# Reading a nanobody interface on a Hyphomicrobiales glycosyltransferase

The surface this nanobody covers is mostly helical, with a stretch of nonpolar side chains and a number of aspartates and arginines. It belongs to a glycosyltransferase from Hyphomicrobiales, and the sequence shown may be just one domain of that enzyme.

Target sequence: MTPLAFVDGQPVNVATQDDAIRHCMRHLSEGKGFTLFTLNLDHLVQLRESRAFQAAYANATFVTADGAPVARLARRFDESIIRTTGADLVDPLCAVAAWTQTPIYLFGADEQTLTRVAERLSRDHPSLVIAGMEAPPRGFDPFGPEADAAAERIARSGAKLCFVALGAPKQELFADRMFRRYPTVGWLGVGAALDFMAGGRMRAPRLFRDIGLEWCWRLAQEPRRLGARYARCAALLARLSFGPPSRMRHVELSQ

Starting nanobody: DVQLQESGGGSVQAGGSLTLSCTASGLTGNFNRLGWYRQAPGKERELIATIILDSIKFYKDSVQGRFIITRDNTGDNTKSTVTLQMNRLKPEDTAVYYCNTHDFDRSEHTWGQGTRVTVSS

Computed backbone of the complex, before any changes:
Amino acid sequence: MTPLAFVDGQPVNVATQDDAIRHCMRHLSEGKGFTLFTLNLDHLVQLRESRAFQAAYANATFVTADGAPVARLARRFDESIIRTTGADLVDPLCAVAAWTQTPIYLFGADEQTLTRVAERLSRDHPSLVIAGMEAPPRGFDPFGPEADAAAERIARSGAKLCFVALGAPKQELFADRMFRRYPTVGWLGVGAALDFMAGGRMRAPRLFRDIGLEWCWRLAQEPRRLGARYARCAALLARLSFGPPSRMRHVELSQ
Amino acid sequence: DVQLQESGGGSVQAGGSLTLSCTASGLTGNFNRLGWYRQAPGKERELIATIILDSIKFYKDSVQGRFIITRDNTGDNTKSTVTLQMNRLKPEDTAVYYCNTHDFDRSEHTWGQGTRVTVSS
Repeated sequence: MTPLAFVDGQPVNVATQDDAIRHCMRHLSEGKGFTLFTLNLDHLVQLRESRAFQAAYANATFVTADGAPVARLARRFDESIIRTTGADLVDPLCAVAAWTQTPIYLFGADEQTLTRVAERLSRDHPSLVIAGMEAPPRGFDPFGPEADAAAERIARSGAKLCFVALGAPKQELFADRMFRRYPTVGWLGVGAALDFMAGGRMRAPRLFRDIGLEWCWRLAQEPRRLGARYARCAALLARLSFGPPSRMRHVELSQ
Repeated sequence: DVQLQESGGGSVQAGGSLTLSCTASGLTGNFNRLGWYRQAPGKERELIATIILDSIKFYKDSVQGRFIITRDNTGDNTKSTVTLQMNRLKPEDTAVYYCNTHDFDRSEHTWGQGTRVTVSS
């Protein structure tokens, strides 16, 4: 698809939640799969550090602007772009999948989270077909033989949509690799969306999300884990905010 | 605290038209699905039209092409109006019509009290 915007050289090609869902379902109706990633500020940092992550994003079918900072930077190119996160997409995409009888698969998180999510989705969308769910062990290697076996189970389940909740970078690496092997399945990197849906993590109140402060809420929930990442994200955001927009991918690899 | 008020029901001859309106207030979540259900006498409540997010629409086969759902959130996500334009009405469309909304963040459904539609042959 033609890019609508570039954020630190990374194309964003889907403007809204509605558009994301329409593009996904159009592909599936044509017997085609996809990868969908929601580009956030942490992903921009990782894009500067990892060739594998760069390759996954370069091959992505659909990229949305995830988080208010990324959406604001993307709107410098196209004002129609609004914030579209993995957490925003799961429920409405499942509502559409229920209507179209598109089987889904839940991959990632933990067993308790998956059970609660499946119960909630089945209650909220009674005609939804959940073809399967699986929580991989801690330390899951998206390049290892267990990833190959998991993707085979997903493909054999009949699922056409797979929600990948492994967290970055694992989910994007897994989705990119498995899309090449199973190109008729849609693979969505949804991060912590399943945890939020299960009630295991509090998502920012709607007011915070509406005024672009969800990142502050996340930091307050996990300050030790996110503190160093926040500092790097803030530095990159400052650099991007005060520079001109760039269509060139800005690649710096560090070890 | 979420409240739904339906209006626009009444009696009409077959072939006629009616417009139902649902005003939602007190919305506190991401307002990502609204729908119209109906319950004919002696039957279970059924979903007949839904709008997902702002613009993604689905209809039950029995109303496809005759009913049009629209949503107006003009500038304020805490209030919304959902309209069901019902055209070429048939006696089989006689039912109580219910507005429904679903708050994604809370996994909660809210129902209106219903508005009666009667279609005479």

Residues are numbered sequentially along each chain, not by an antibody scheme. All structures and changes in binding here are computed, not measured. Each design is made from, and compared with, the best one so far, which I call the template.

At the start, the binder's CDR2 lies across target residues Q17, D18, I21, R22, P92, A95, V96 and W99. CDR3 reaches toward D91, R120, R123, D124 and R209, and CDR1 also makes hydrogen bonds to the target.

## 1. Y59I

The binder's Y59, in CDR2, only grazes the target's W99. With isoleucine here, the design scores far above the starting nanobody and becomes the template.

I59 also just grazes W99, so its own contacts don't explain the gain. Elsewhere, binder F31 now rests against target D88, F104 meets P92, and H109 hydrogen-bonds to the backbone of D124, while the backbone bond from G29 to target R206 is lost. The replacement may act indirectly, by changing how the loops sit.

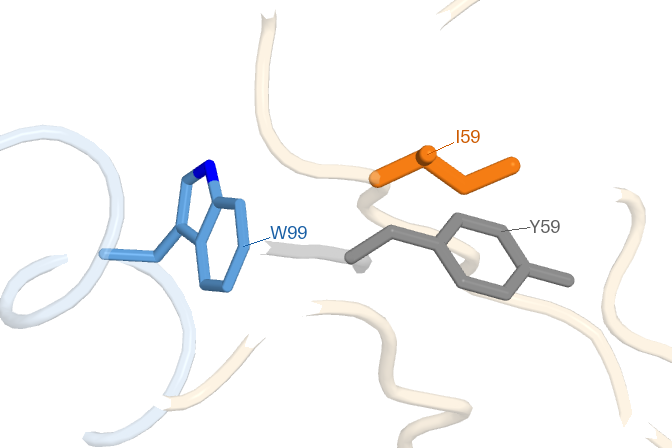
Y59I beside target W99, with the old side chain in gray, the new one in orange and target residues in blue. These views use one predicted model apiece and draw its polar contacts as dashes; the discussion ignores those that don't recur across predictions.

## 2. D54N

In CDR2, D54 makes a backbone hydrogen bond to target D18, which puts two negative charges close together. Replacing it with asparagine is predicted to be very damaging, and the template stays.

The model finds no reliable placement for this design. Removing a like charge would ordinarily seem helpful, and there are no new contacts to explain the result.

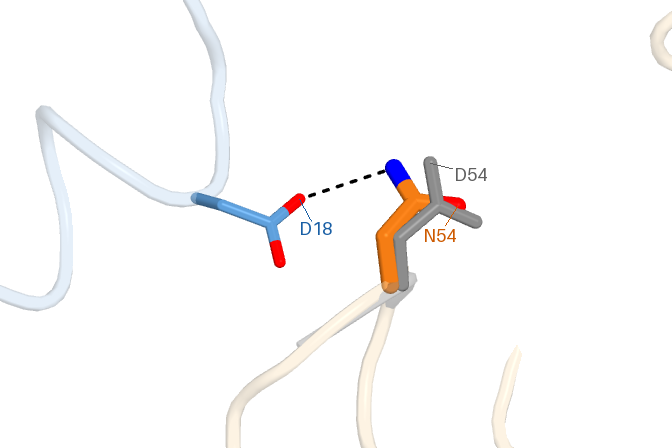
D54N next to target D18.

## 3. D105T

The CDR3 residue D105 forms a salt bridge with target R209 in the starting design, but in the template it only brushes R120 and R203. The threonine version is much less likely to bind, by the model, and is dropped.

Its position on the target is uncertain. One possibility is that a negative charge suits this arginine-rich area even without close contact.

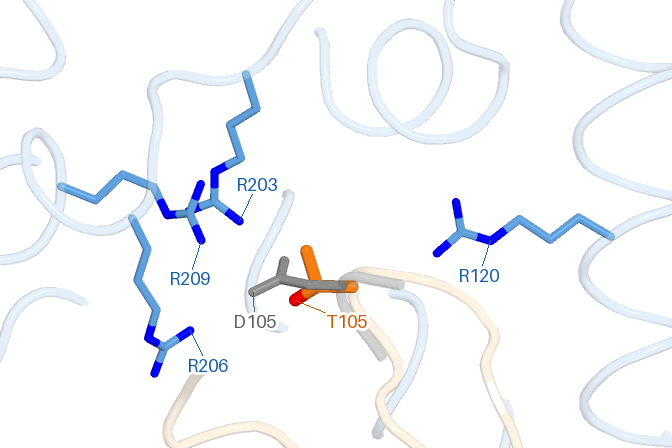
D105T overlaid on the template's pose, with target R120, R203, R206 and R209.

## 4. H109F

H109, in CDR3, hydrogen-bonds to the backbone of target D124. Phenylalanine here scores far below the template, so histidine stays.

A phenyl ring cannot make that bond, but with no trustworthy structure for the design, the drop can't be pinned on its loss.

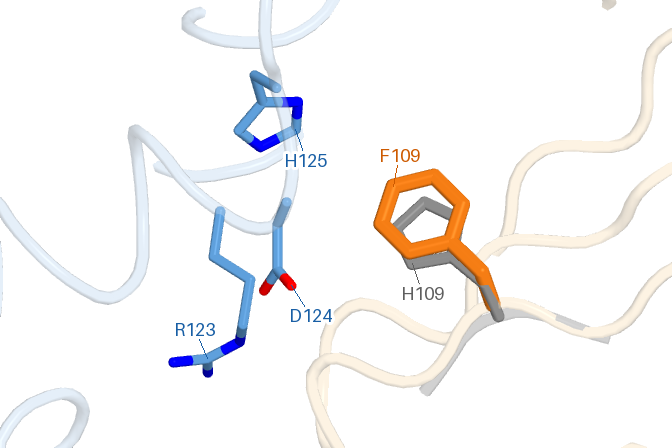
H109F overlaid on the template's pose, with target R123, D124 and H125.

## 5. F58M

The CDR2 residue F58 lies against target V96, W99 and T100. Methionine is predicted to strengthen binding, and this design becomes the template.

M58 keeps V96 and W99 but gives up T100. A flexible nonpolar chain may fit this patch more comfortably than a rigid ring, even though it touches less of it.

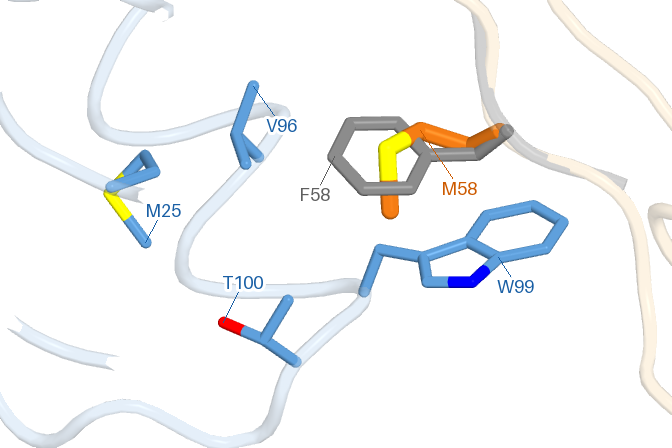
F58M among target M25, V96, W99 and T100.

## 6. T50S/I52F

Both positions are in CDR2, where T50 leans on target W99 and I52 covers P92, A95 and V96. Together, the replacements are predicted to weaken binding sharply, and neither is kept.

No convincing complex emerges. Serine removes a methyl group near W99, while phenylalanine may be too bulky for the space isoleucine fills. Either could be responsible.

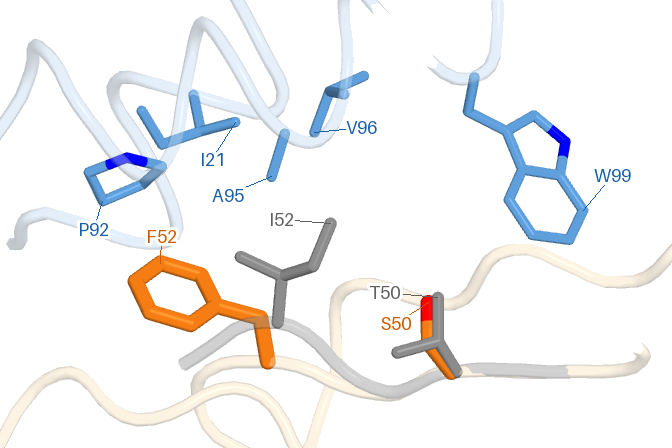
T50S/I52F overlaid on the template's pose, with target I21, P92, A95, V96 and W99.

## 7. I52T/L53D

Next to I52 and its nonpolar patch, the binder's L53 touches target Q17, D18 and P92. This pair of replacements scores far below the template, which is unchanged.

The model cannot place the binder with any certainty. Both side chains become polar, and the aspartate would bring another negative charge toward D18. Lost hydrophobic contact and repulsion are both plausible causes.

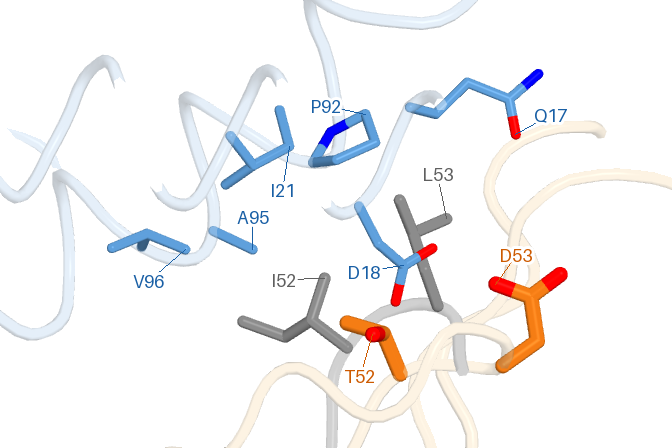
I52T/L53D overlaid on the template's pose, with target Q17, D18, I21, P92, A95 and V96.

## 8. I52V/L53N

Here valine replaces the isoleucine over target P92, A95 and V96, and asparagine replaces the leucine beside Q17, D18 and P92. By the model, the design is less likely to bind, and it is set aside.

V52 reaches only P92. N53 keeps P92 and hydrogen-bonds to D18, but loses Q17. The new bond apparently doesn't repay the lost packing, though the cost can't be divided between the replacements.

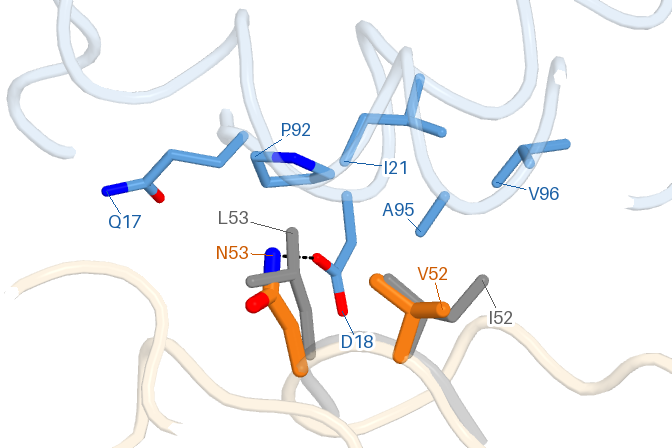
I52V/L53N with target Q17, D18, I21, P92, A95 and V96.

## 9. S55R

S55, in CDR2, hydrogen-bonds to target D18 and R22, with its backbone also bonding to D18. Arginine is predicted to be damaging, so serine stays.

R55 is left with a backbone bond to R22, and the binder's D54 loses its backbone bond to D18 as well. No salt bridge to D18 forms. A small hydroxyl side chain seems to suit this tight network better than a long, charged one.

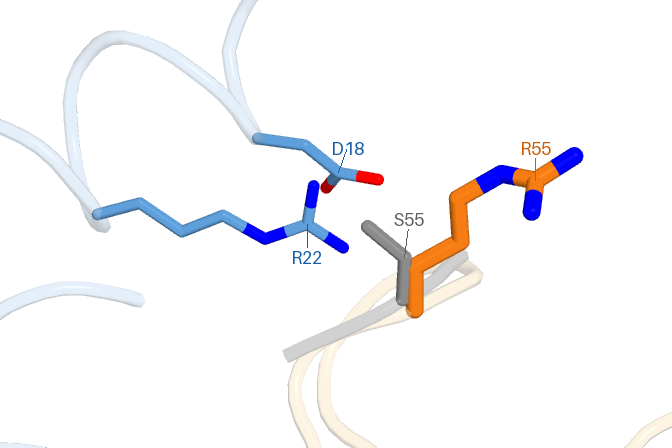
S55R beside target D18 and R22.

## 10. T28S/H109F

T28, in CDR1, has no consistent contact with the target, while H109 bonds to the backbone of target D124. The combination scores above the template and takes its place.

S28 makes a backbone hydrogen bond to target R206, F109 rests against D124, and binder D105 gains a backbone bond to R120. H109F alone fares badly in design 4, but that template also lacks M58, and T28S is never tested alone. Neither replacement can take the credit, and the effect of F109 seems to depend on context.

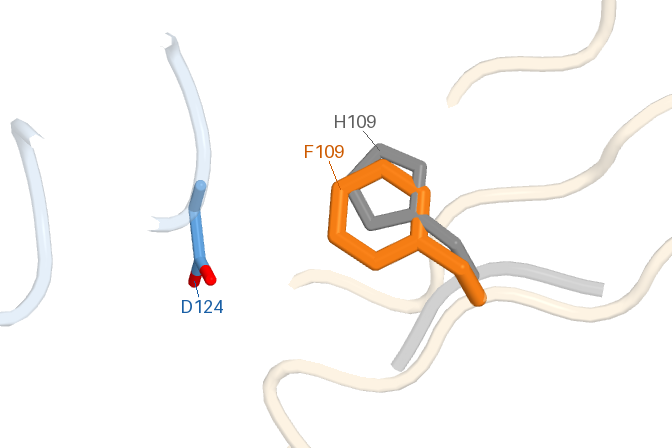
H109F, one of this design's replacements, beside target D124.

## 11. L53G

In the current template, L53 sits against target Q17, D18, I21 and P92. Glycine is predicted to weaken binding greatly, and leucine is retained.

G53 hardly reaches even D18. Binder F31 moves from D88 toward Q17 and I21, and I52 loses P92 and A95. Leucine probably both fills this space and helps hold its neighbours in place, which fits the poor showing of the designs with polar residues here.

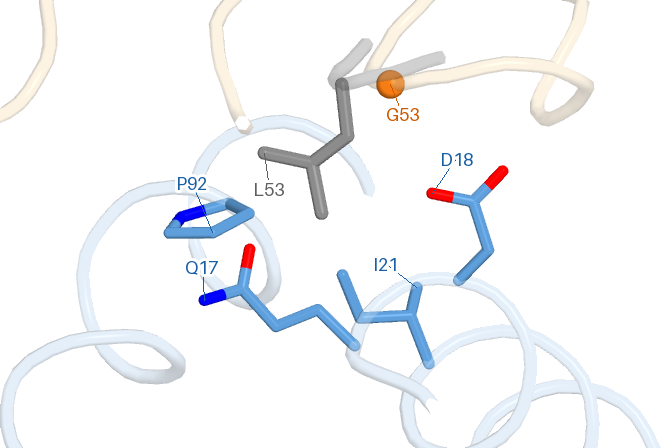
L53G with target Q17, D18, I21 and P92.

## 12. D54N

Binder D54 still has its backbone bond to target D18 and its charge close by. On this template, asparagine is predicted to be tolerated, with about the same score, and it is not carried forward.

N54 keeps the backbone bond and adds another hydrogen bond to D18. Relieving the like charge thus brings no predicted gain on either template. Why the same replacement costs so much in design 2 is not clear from the contacts.

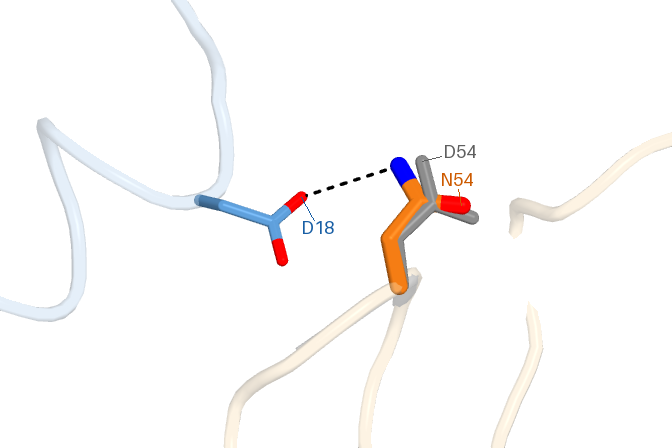
D54N beside target D18.

## 13. F31R

The CDR1 residue F31 lies against target D88 and P92. The arginine design scores about level with the template, which remains in place.

R31 loses P92, stays against D88, and hydrogen-bonds to Q17 and the D88 backbone. The polar contacts seem roughly to offset the lost ring packing.

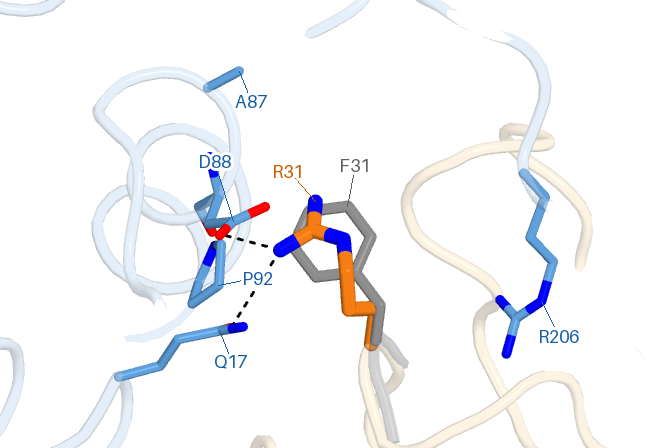
F31R among target Q17, A87, D88, P92 and R206.

## 14. S28D/F104W

S28 bonds through its backbone to target R206. F104, in CDR3, covers D91 and P92 and makes a backbone bond to R120. With both replaced, the design is far less likely to bind, by the model, and is discarded.

Locally it looks richer: both backbone bonds survive, D28 lies against R206, and W104 adds A95 and H125. However, binder F31 loses P92, and D105 loses its backbone bond to R120. The larger ring may displace its neighbours, but D28 could also contribute, and the contacts don't fully explain so large a drop.

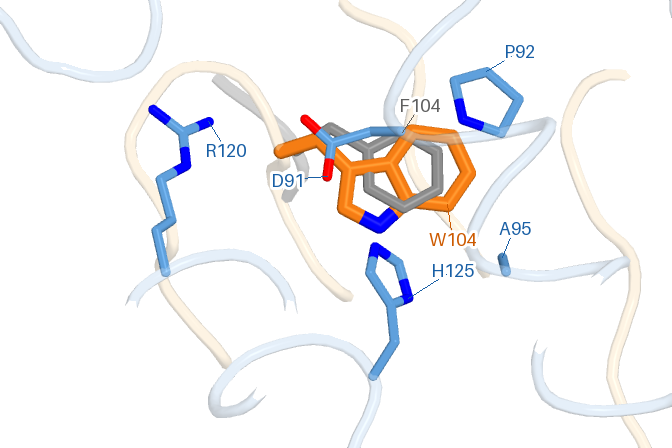
F104W, one of this design's replacements, with target D91, P92, A95, R120 and H125.

## 15. T50R/I52P

Binder T50 rests on target W99, and I52 on P92, A95 and V96. These replacements are predicted to be severely damaging, and the template holds.

There is no dependable structure to inspect. Arginine brings length and charge to a nonpolar patch, and proline could distort the CDR2 backbone, but their effects can't be separated.

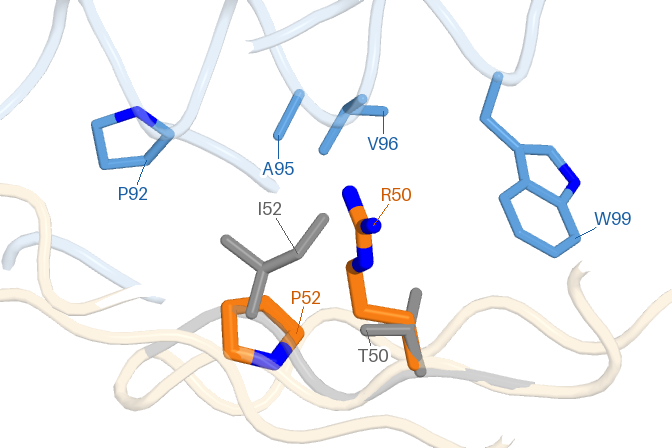
T50R/I52P overlaid on the template's pose, with target P92, A95, V96 and W99.

## The best design and what the target wants

The best design is design 10, which carries T28S/F58M/Y59I/H109F. It scores far above the starting nanobody, and its interface is modelled with confidence.

Final nanobody: DVQLQESGGGSVQAGGSLTLSCTASGLSGNFNRLGWYRQAPGKERELIATIILDSIKMIKDSVQGRFIITRDNTGDNTKSTVTLQMNRLKPEDTAVYYCNTHDFDRSEFTWGQGTRVTVSS

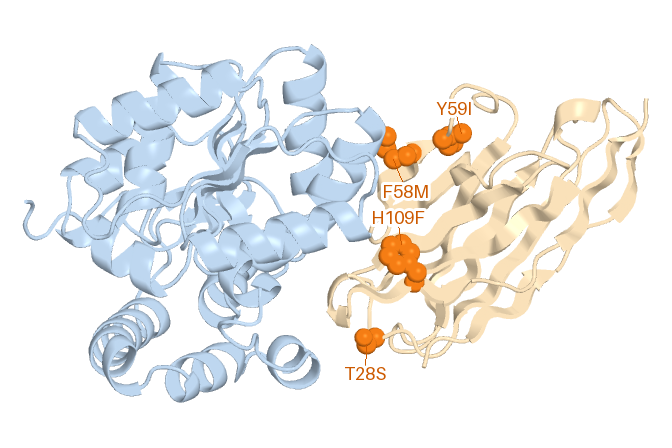
The whole final complex, with the target in pale blue, the binder in pale orange and the side chains that differ from the start as orange spheres.

The predictions favor a closely fitted, largely nonpolar CDR2. Binder I52 covers target P92, A95 and V96, L53 and I56 cover the area around D18 and I21, and T50 and M58 meet W99, along with framework residues L47 and K60. Methionine is preferred to phenylalanine at 58, and isoleucine to tyrosine at 59, although 59 has little direct contact.

Around that core, the model favors a small serine at 55 for target D18 and R22, and aspartate at 105, which in the final design bonds through its backbone to R120 and forms a salt bridge with R209. Binder F104 covers D91 and P92, and S107 bonds to R123 and D124. S28 and F109, which reach R206 and D124, are supported only as a pair. There is some freedom at 31 for arginine and, on the final template, at 54 for asparagine.

The predictions argue against removing the side chain at 53, putting arginine at 55 or threonine at 105, and combining S28D with F104W. Every design that alters I52 also scores lower, though always with a second replacement. Extra contacts alone are a poor guide, and a replacement's predicted effect can change with the template.